A minibinder against a Bacteroidota nuclear pore complex subunit

The target was a protein from Bacteroidota, annotated as a nuclear pore complex subunit, and the starting design was a helical minibinder of 65 residues.

Target sequence: MKPFESHEKEDSPFVIMDAENNNFMISGKSLPEDTFSFYGPILAWLKEYSANPNPKTEFNFKLIYFNTATSKSIVDILILLENIKKCGHDVIVKWHYPEDDEDIQDSGEEFANIIDIPFEQIPYEY

Starting design: SPRMRLNKEEAKDWLEQLFEIYGFSEAERERANEELDEEFEEDADEDGRISFSIFLRMFKKVRNQ

This is the structural model for those sequences.
Amino acid sequence: MKPFESHEKEDSPFVIMDAENNNFMISGKSLPEDTFSFYGPILAWLKEYSANPNPKTEFNFKLIYFNTATSKSIVDILILLENIKKCGHDVIVKWHYPEDDEDIQDSGEEFANIIDIPFEQIPYEY
Amino acid sequence: SPRMRLNKEEAKDWLEQLFEIYGFSEAERERANEELDEEFEEDADEDGRISFSIFLRMFKKVRNQ
Repeated sequence: MKPFESHEKEDSPFVIMDAENNNFMISGKSLPEDTFSFYGPILAWLKEYSANPNPKTEFNFKLIYFNTATSKSIVDILILLENIKKCGHDVIVKWHYPEDDEDIQDSGEEFANIIDIPFEQIPYEY
Repeated sequence: SPRMRLNKEEAKDWLEQLFEIYGFSEAERERANEELDEEFEEDADEDGRISFSIFLRMFKKVRNQ
């Protein structure tokens, strides 16, 4: 599959989804003006990927800020990843949070509690 | 977390997006909307919001029959 990449902007995160190099990351600030236009192509790419996924998918989130609309898009991504796991392929989510940001940390724990895929909570210093 | 709760309009918008992603039938769409209306009547907080957890439980129930 051709890699998906979206460059970081003031209100839009960096996105890389590269199956060949097993590199899946969404990072930065997510406040897109039109969430459907921003995340729609990401979800479409992941849906195509889910038809022939890697044996192991490690999906990384490293968000410094995001809104409720992004939270919905994150869950949409997680549902697709859960389906990959249910079809017999290994999946893990790595939720990176600033070590002093309880709000981002708590959001990661909430996502982990509502979806049936392994989460790893990873603090980082910023 | 306020980011992890949604009002009825937001929930209906989210369901529509999920219907398109998963290719729901009209029967499944109708049942999902009925279940959503029931969830808001039963579980909405003082601000008219439900948690993502309640929403997803309802969605998965409809999807699995």

All structures were computed, and each outcome reflects how a model rated the predicted interface, with nothing measured.

The binder laid its first and third helices against a largely helical face of the target. From the first helix, Trp14 covered the target's Lys72 and Val75, and Tyr22 met its Ile79. From the third, Phe52 and Leu56 converged on the target's Val75, while Lys60 paired with its Glu82. The binder's N-terminal loop added Arg3, reaching the target's Phe66 to Thr68, and Met4, resting on its Glu110 and Phe111. Each step made one or more swaps in the template, meaning the best design up to that point.

1. The swap of tyrosine 22 to phenylalanine scored above the starting design and became the template. In the first helix, the tyrosine had rested against the target's Ile79, and the phenylalanine reached both Ile79 and Leu80. Only a hydroxyl group was removed, so these aliphatic neighbours probably favored a wholly nonpolar ring.

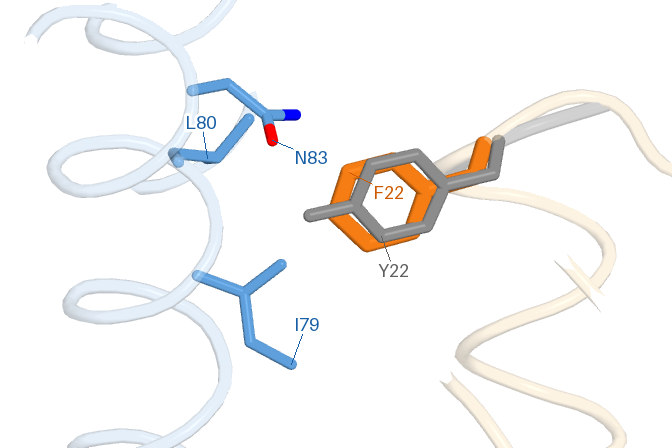
Tyrosine 22 to phenylalanine beside the target's Ile79, Leu80 and Asn83, with the old side chain gray, the new one orange and target residues blue. Here and below, any dashes link polar atoms that lie close in one sampled model; the text follows the consensus of the predictions, so the two can differ.

2. Changing phenylalanine 59 to histidine, in the third helix, scored below the template. The phenylalanine had only grazed the target's Ile79, yet the variant could not be placed reliably. So light a contact hardly explained the loss, although a polar ring may have suited this hydrophobic spot, or the binder's own core, less well.

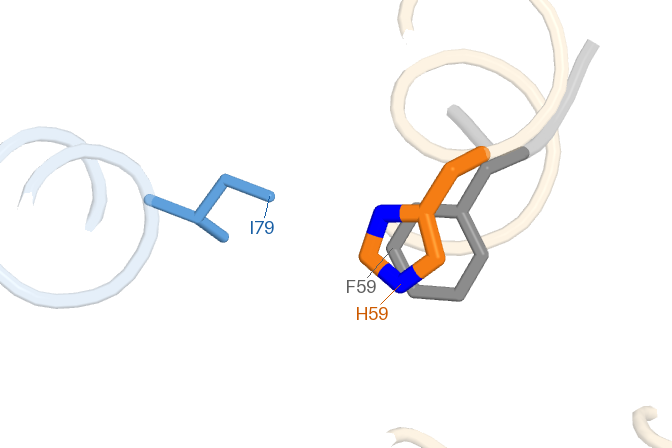
Phenylalanine 59 to histidine, near the target's Ile79.

3. Four swaps came together: arginine 5 to methionine, glutamate 10 to glutamine, leucine 18 to methionine and phenylalanine 59 to leucine. The variant scored below the template, and its position on the target was uncertain. The original residues had merely brushed the target's Thr68, Lys72, Asp76 and Ile79, so their contacts singled out no cause.

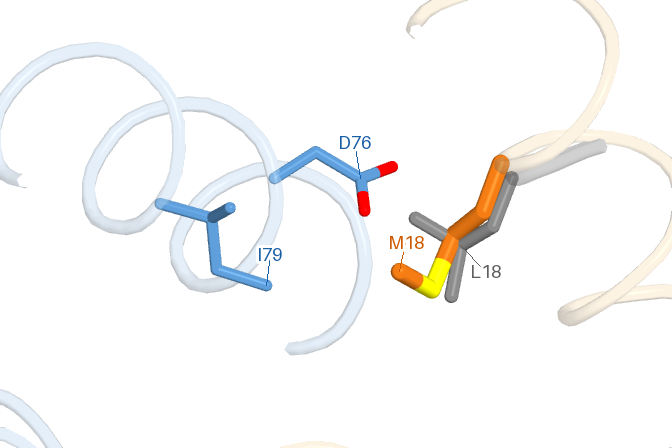
Leucine 18 to methionine, near the target's Asp76 and Ile79.

4. With arginine 3 to asparagine, the design scored about level with the template, which was retained. From the N-terminal loop, the arginine had lain along the target's Phe66, Asn67 and Thr68 and made hydrogen bonds to the Phe66 backbone and Ser107. Asparagine kept only a faint touch on Thr68. The arginine's network evidently contributed less than its extent suggested.

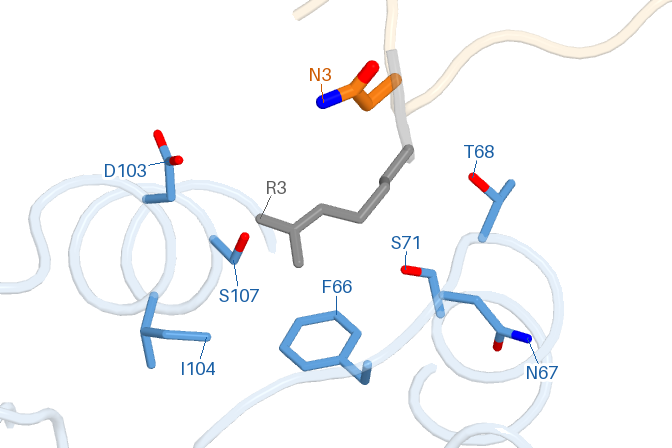
Arginine 3 to asparagine, with the target's Phe66, Asn67, Thr68 and Ser107.

5. This step combined glutamate 10 to threonine, leucine 18 to phenylalanine, phenylalanine 52 to glutamate and lysine 60 to methionine. It scored far below the template and yielded no dependable arrangement of the complex. The binder's Phe52 had covered the target's Ser71, Lys72 and Val75, and its Lys60 had formed a salt bridge with Glu82. A charge against valine and a forfeited ion pair were both plausible costs, but neither was isolated.

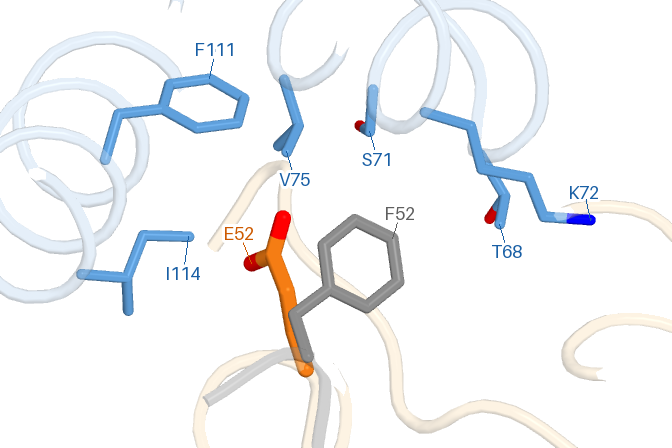
Phenylalanine 52 to glutamate, superposed on the template's pose, with the target's Ser71, Lys72 and Val75.

6. Glutamine 17 to lysine, paired with lysine 60 to alanine, scored below the template. The model was unsure where this binder sat. In the template, Gln17 had only skimmed the target's Asp76, whereas Lys60 had paired with its Glu82. Alanine could not form that salt bridge, a likely cost, though the new lysine may also have contributed.

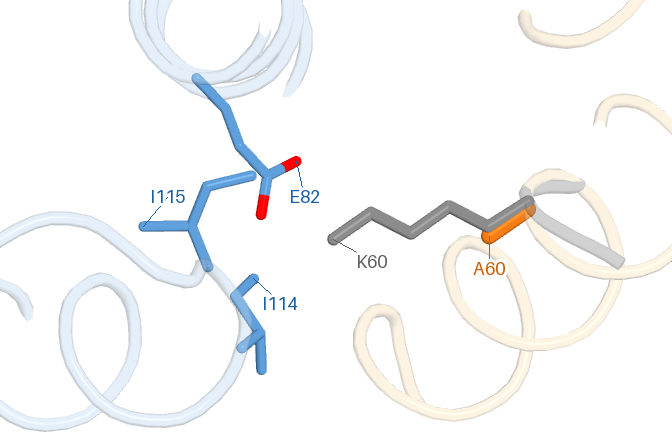
Lysine 60 to alanine, superposed on the template's pose, near the target's Glu82.

7. Arginine 3 to asparagine and phenylalanine 52 to glutamate together scored below the template, with no trustworthy placement. Because the asparagine alone had made little difference in step 4, suspicion fell on the glutamate. It replaced a ring that had lain over the target's Val75 and Lys72, and burying a carboxylate there would probably have cost more in lost hydration than the lysine could repay.

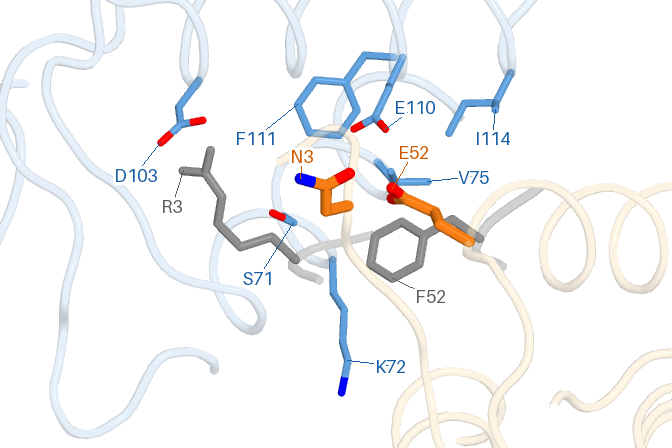
Arginine 3 to asparagine and phenylalanine 52 to glutamate, superposed on the template's pose, with the target's Lys72, Val75 and Asp103.

8. A variant carrying arginine 3 to glycine and phenylalanine 52 to isoleucine scored roughly even with the template and was not carried forward. The former contacts of both positions disappeared. Instead, Gly3 made a backbone hydrogen bond to the target's Glu110, and Ile52 just reached its Ile114. The binder appeared to have settled differently, so the tie did not show that isoleucine could do the ring's job.

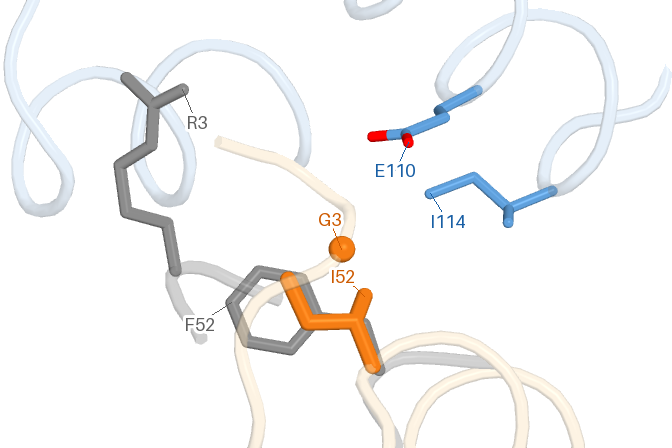
Arginine 3 to glycine and phenylalanine 52 to isoleucine, with the old binder superposed on the new pose, near the target's Glu110 and Ile114.

9. The swaps were arginine 5 to lysine, leucine 18 to asparagine, glutamate 20 to aspartate and phenylalanine 22 to asparagine. The result scored below the template, and its docking was doubtful. Of the residues replaced, only Phe22 had made substantial contact, with the target's Ile79 and Leu80, while Leu18 lay at the edge of Ile79. Setting two polar amides against this hydrophobic patch was the likeliest fault.

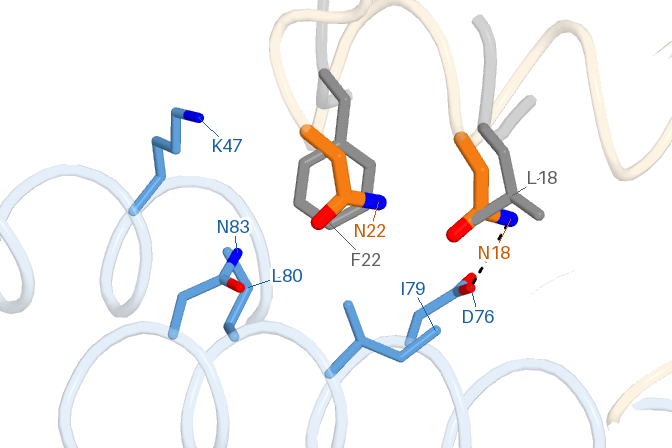
Phenylalanine 22 to asparagine and leucine 18 to asparagine, with the target's Asp76, Ile79 and Leu80.

10. After glutamine 17 to arginine and isoleucine 21 to tyrosine, the design scored far below the template. No convincing complex emerged. The binder's Ile21 had leaned on the target's Asp76 and made a backbone hydrogen bond to its Lys47, while Gln17 scarcely reached Asp76. Two larger side chains on successive turns of the first helix may have crowded the interface.

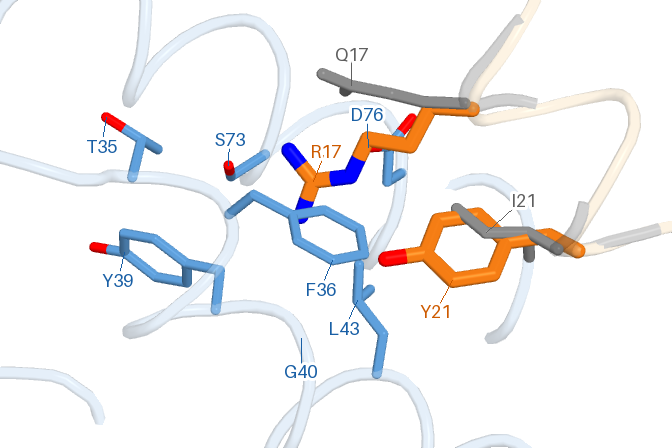
Isoleucine 21 to tyrosine and glutamine 17 to arginine, superposed on the template's pose, with the target's Phe36, Leu43 and Asp76.

11. Arginine 3 to alanine, made alongside glutamate 10 to isoleucine, scored below the template and left the binder's placement unresolved. Alanine could not reproduce the arginine's side-chain hydrogen bonds, but steps 4 and 8 had tolerated their loss. That pointed tentatively to position 10, where the glutamate had offered an opposite charge near the target's Lys72, although the two had hardly met.

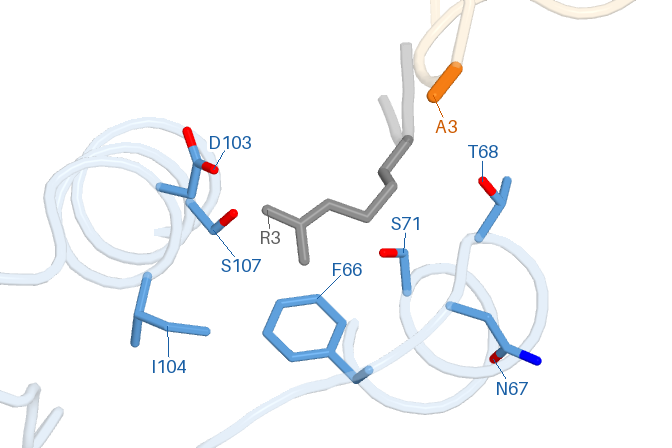
Arginine 3 to alanine, with the target's Phe66, Asn67, Thr68 and Ser107.

12. Isoleucine 21 to leucine and leucine 56 to valine jointly scored far above the template, and both were carried forward. Position 21 kept its backbone hydrogen bond to the target's Lys47 but eased off Asp76. In the third helix, the smaller Val56 left the target's Val75 and stayed on Ile114, while the binder's Met4 gained contact with Ser107. These modest changes did not explain so large a gain. The reshaped side chains may have let the helices seat better, but neither was tested alone.

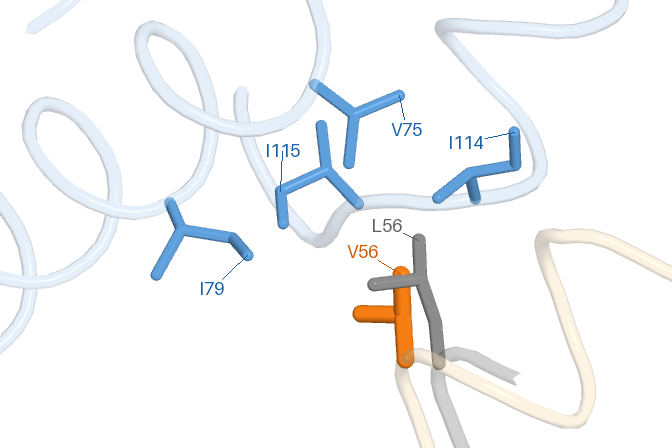
Leucine 56 to valine, with the target's Val75, Ile79 and Ile114.

13. The next step made tryptophan 14 to leucine, glycine 23 to aspartate, phenylalanine 40 to methionine and serine 53 to phenylalanine. It scored above the template and replaced it. Leu14 stayed on the target's Lys72 but gave up the tryptophan's contact with Val75 and hydrogen bond to Asp76. Asp23, in the loop after the first helix, formed a new salt bridge with the target's Lys47, and Phe53 covered its Ile114, which the serine had only approached. Position 40 remained away from the interface.

Elsewhere, the binder's Leu6 and Asp13 engaged the target's Lys72 through packing and a salt bridge, respectively, and Arg3 gained a backbone hydrogen bond to Ser71. The added ion pairs and nonpolar cover plausibly outweighed the tryptophan's loss, though the credit could not be divided.

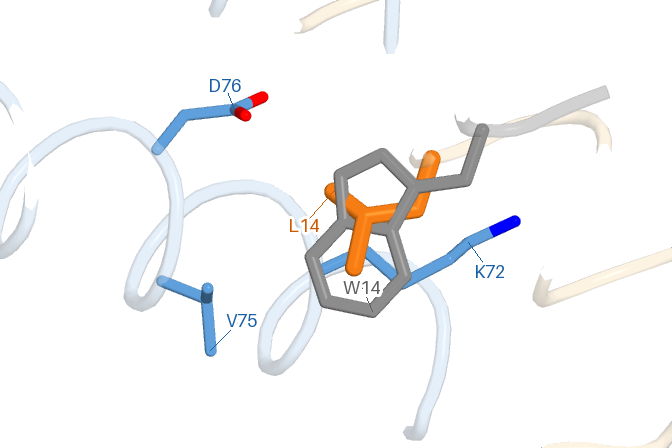
Tryptophan 14 to leucine, with the target's Lys72, Val75 and Asp76.

14. Methionine 4 to leucine, glutamate 20 to aspartate, phenylalanine 52 to tyrosine and phenylalanine 53 to leucine together scored far below the template. The contacts gave little sign of why. All four positions kept their partners, Leu4 added the target's Ser107, and Tyr52 added a hydrogen bond to the backbone of its Lys72. One possibility was that the hydroxyl fitted poorly in a snug, largely nonpolar site.

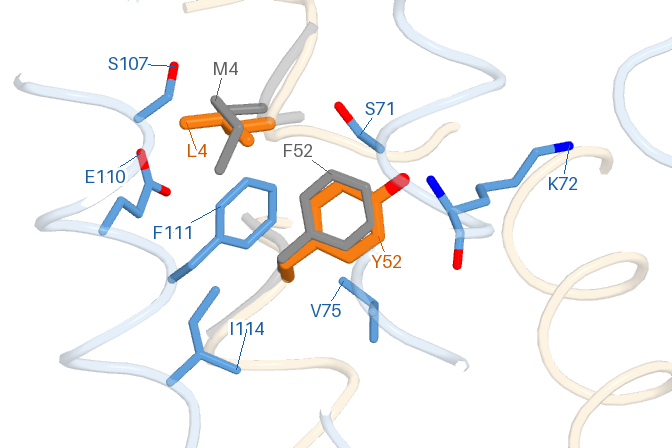
Phenylalanine 52 to tyrosine and methionine 4 to leucine, with the target's Lys72, Val75, Glu110 and Phe111.

15. With leucine 6 to alanine and leucine 21 to phenylalanine, the variant scored far below the template. Ala6 no longer reached the target's Lys72. Phe21 pressed on the target's Lys47 and Leu80, losing the backbone hydrogen bond to Lys47 and the contact with Asp76. Nearby, the binder's Phe22 left Leu80, and its Gln17 traded a hydrogen bond to Asp76 for contact with Phe36, while Leu14 met Val75 and Asp76. The ring seemed to have displaced the first helix, though the shortened residue 6 could also have mattered.

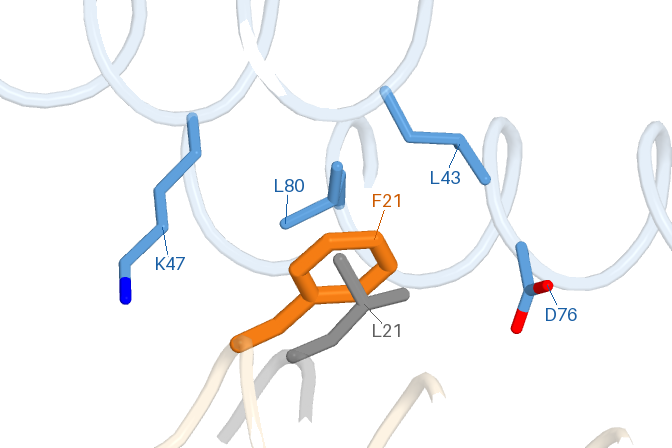
Leucine 21 to phenylalanine, with the target's Lys47, Asp76 and Leu80.

16. The pair glutamine 17 to threonine and methionine 58 to glycine scored above the template, and both swaps were kept. Thr17 nestled against the target's Asp76 in place of the glutamine's hydrogen bond, while position 58 had no lasting target contact before or after. The binder's Glu20 gained a backbone hydrogen bond to the target's Lys47, and its Phe22 reached Asn83. A shorter residue 17 may have let the first helix settle closer, but an indirect effect of the glycine could not be excluded.

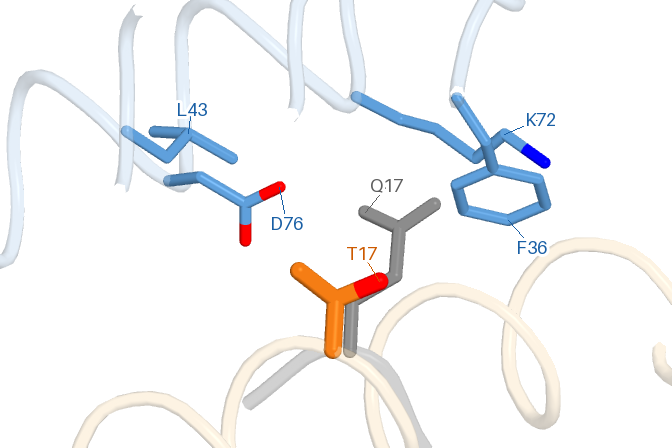
Glutamine 17 to threonine, with the target's Phe36, Leu43 and Asp76.

17. Leucine 18 to isoleucine, combined with phenylalanine 52 to tyrosine, scored far below the template. Ile18 held the target's Ile79 but lost Asp76. Tyr52 again bonded to the backbone of the target's Lys72, this time leaving Ile114. The binder also lost the contacts of Arg3 with Asn67 and Leu6 with Lys72, and the hydrogen bond from Glu20 to Lys47. Tyrosine 52 had now accompanied two large losses, which implicated it without proving it responsible.

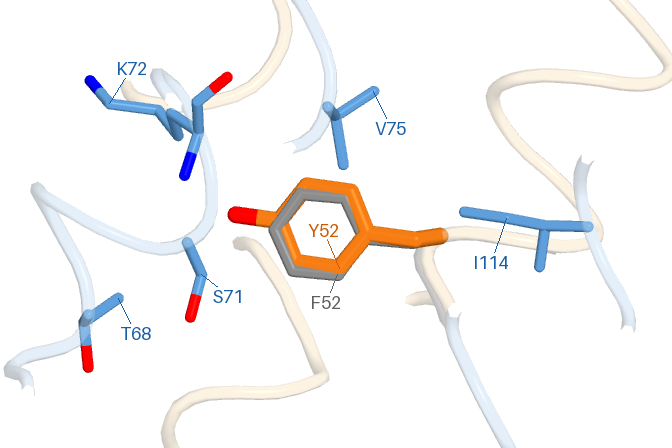
Phenylalanine 52 to tyrosine, with the target's Ser71, Lys72, Val75 and Ile114.

The best design overall came from step 16 and carried the swaps of steps 1, 12, 13 and 16. It scored far above the starting design, and its interface was predicted with confidence.

Final design: SPRMRLNKEEAKDLLETLFELFDFSEAERERANEELDEEMEEDADEDGRISFFIFVRGFKKVRNQ

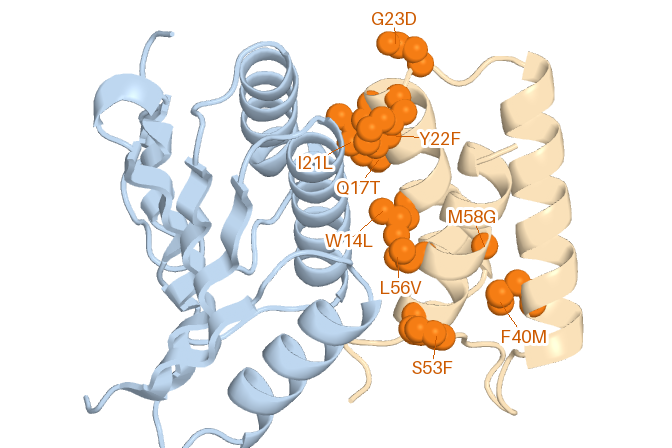
The final complex, with the target pale blue, the binder pale orange and side chains that differ from the start as orange spheres.

The predictions favored nonpolar side chains along the target's Val75, Ile79, Leu80 and Ile114. On the binder, that meant phenylalanine at 22, 52, 53 and 59, leucine at 18 and 21, and valine at 56. Only positions 22 and 59 among these were tested singly. Around that centre, the favored design matched the target's charges, with Asp13 against Lys72, Asp23 against Lys47 and Lys60 against Glu82. The binder's Leu6 and Leu14 flanked the target's Lys72, its compact Thr17 sat on Asp76, and its Met4 lay on Phe111. Arg3 made many contacts but appeared replaceable in an early template.

The predictions disfavored polar groups at binder positions 22 and 59. With less certainty, since the swaps came in company, they also disfavored glutamate or tyrosine at 52, aromatic rings at 21, long basic residues at 17, replacement of Leu18 and removal of Lys60. For predicted binding to this target, a close nonpolar fit edged by complementary charges seemed to count for more than extra bulk or an added hydrogen bond.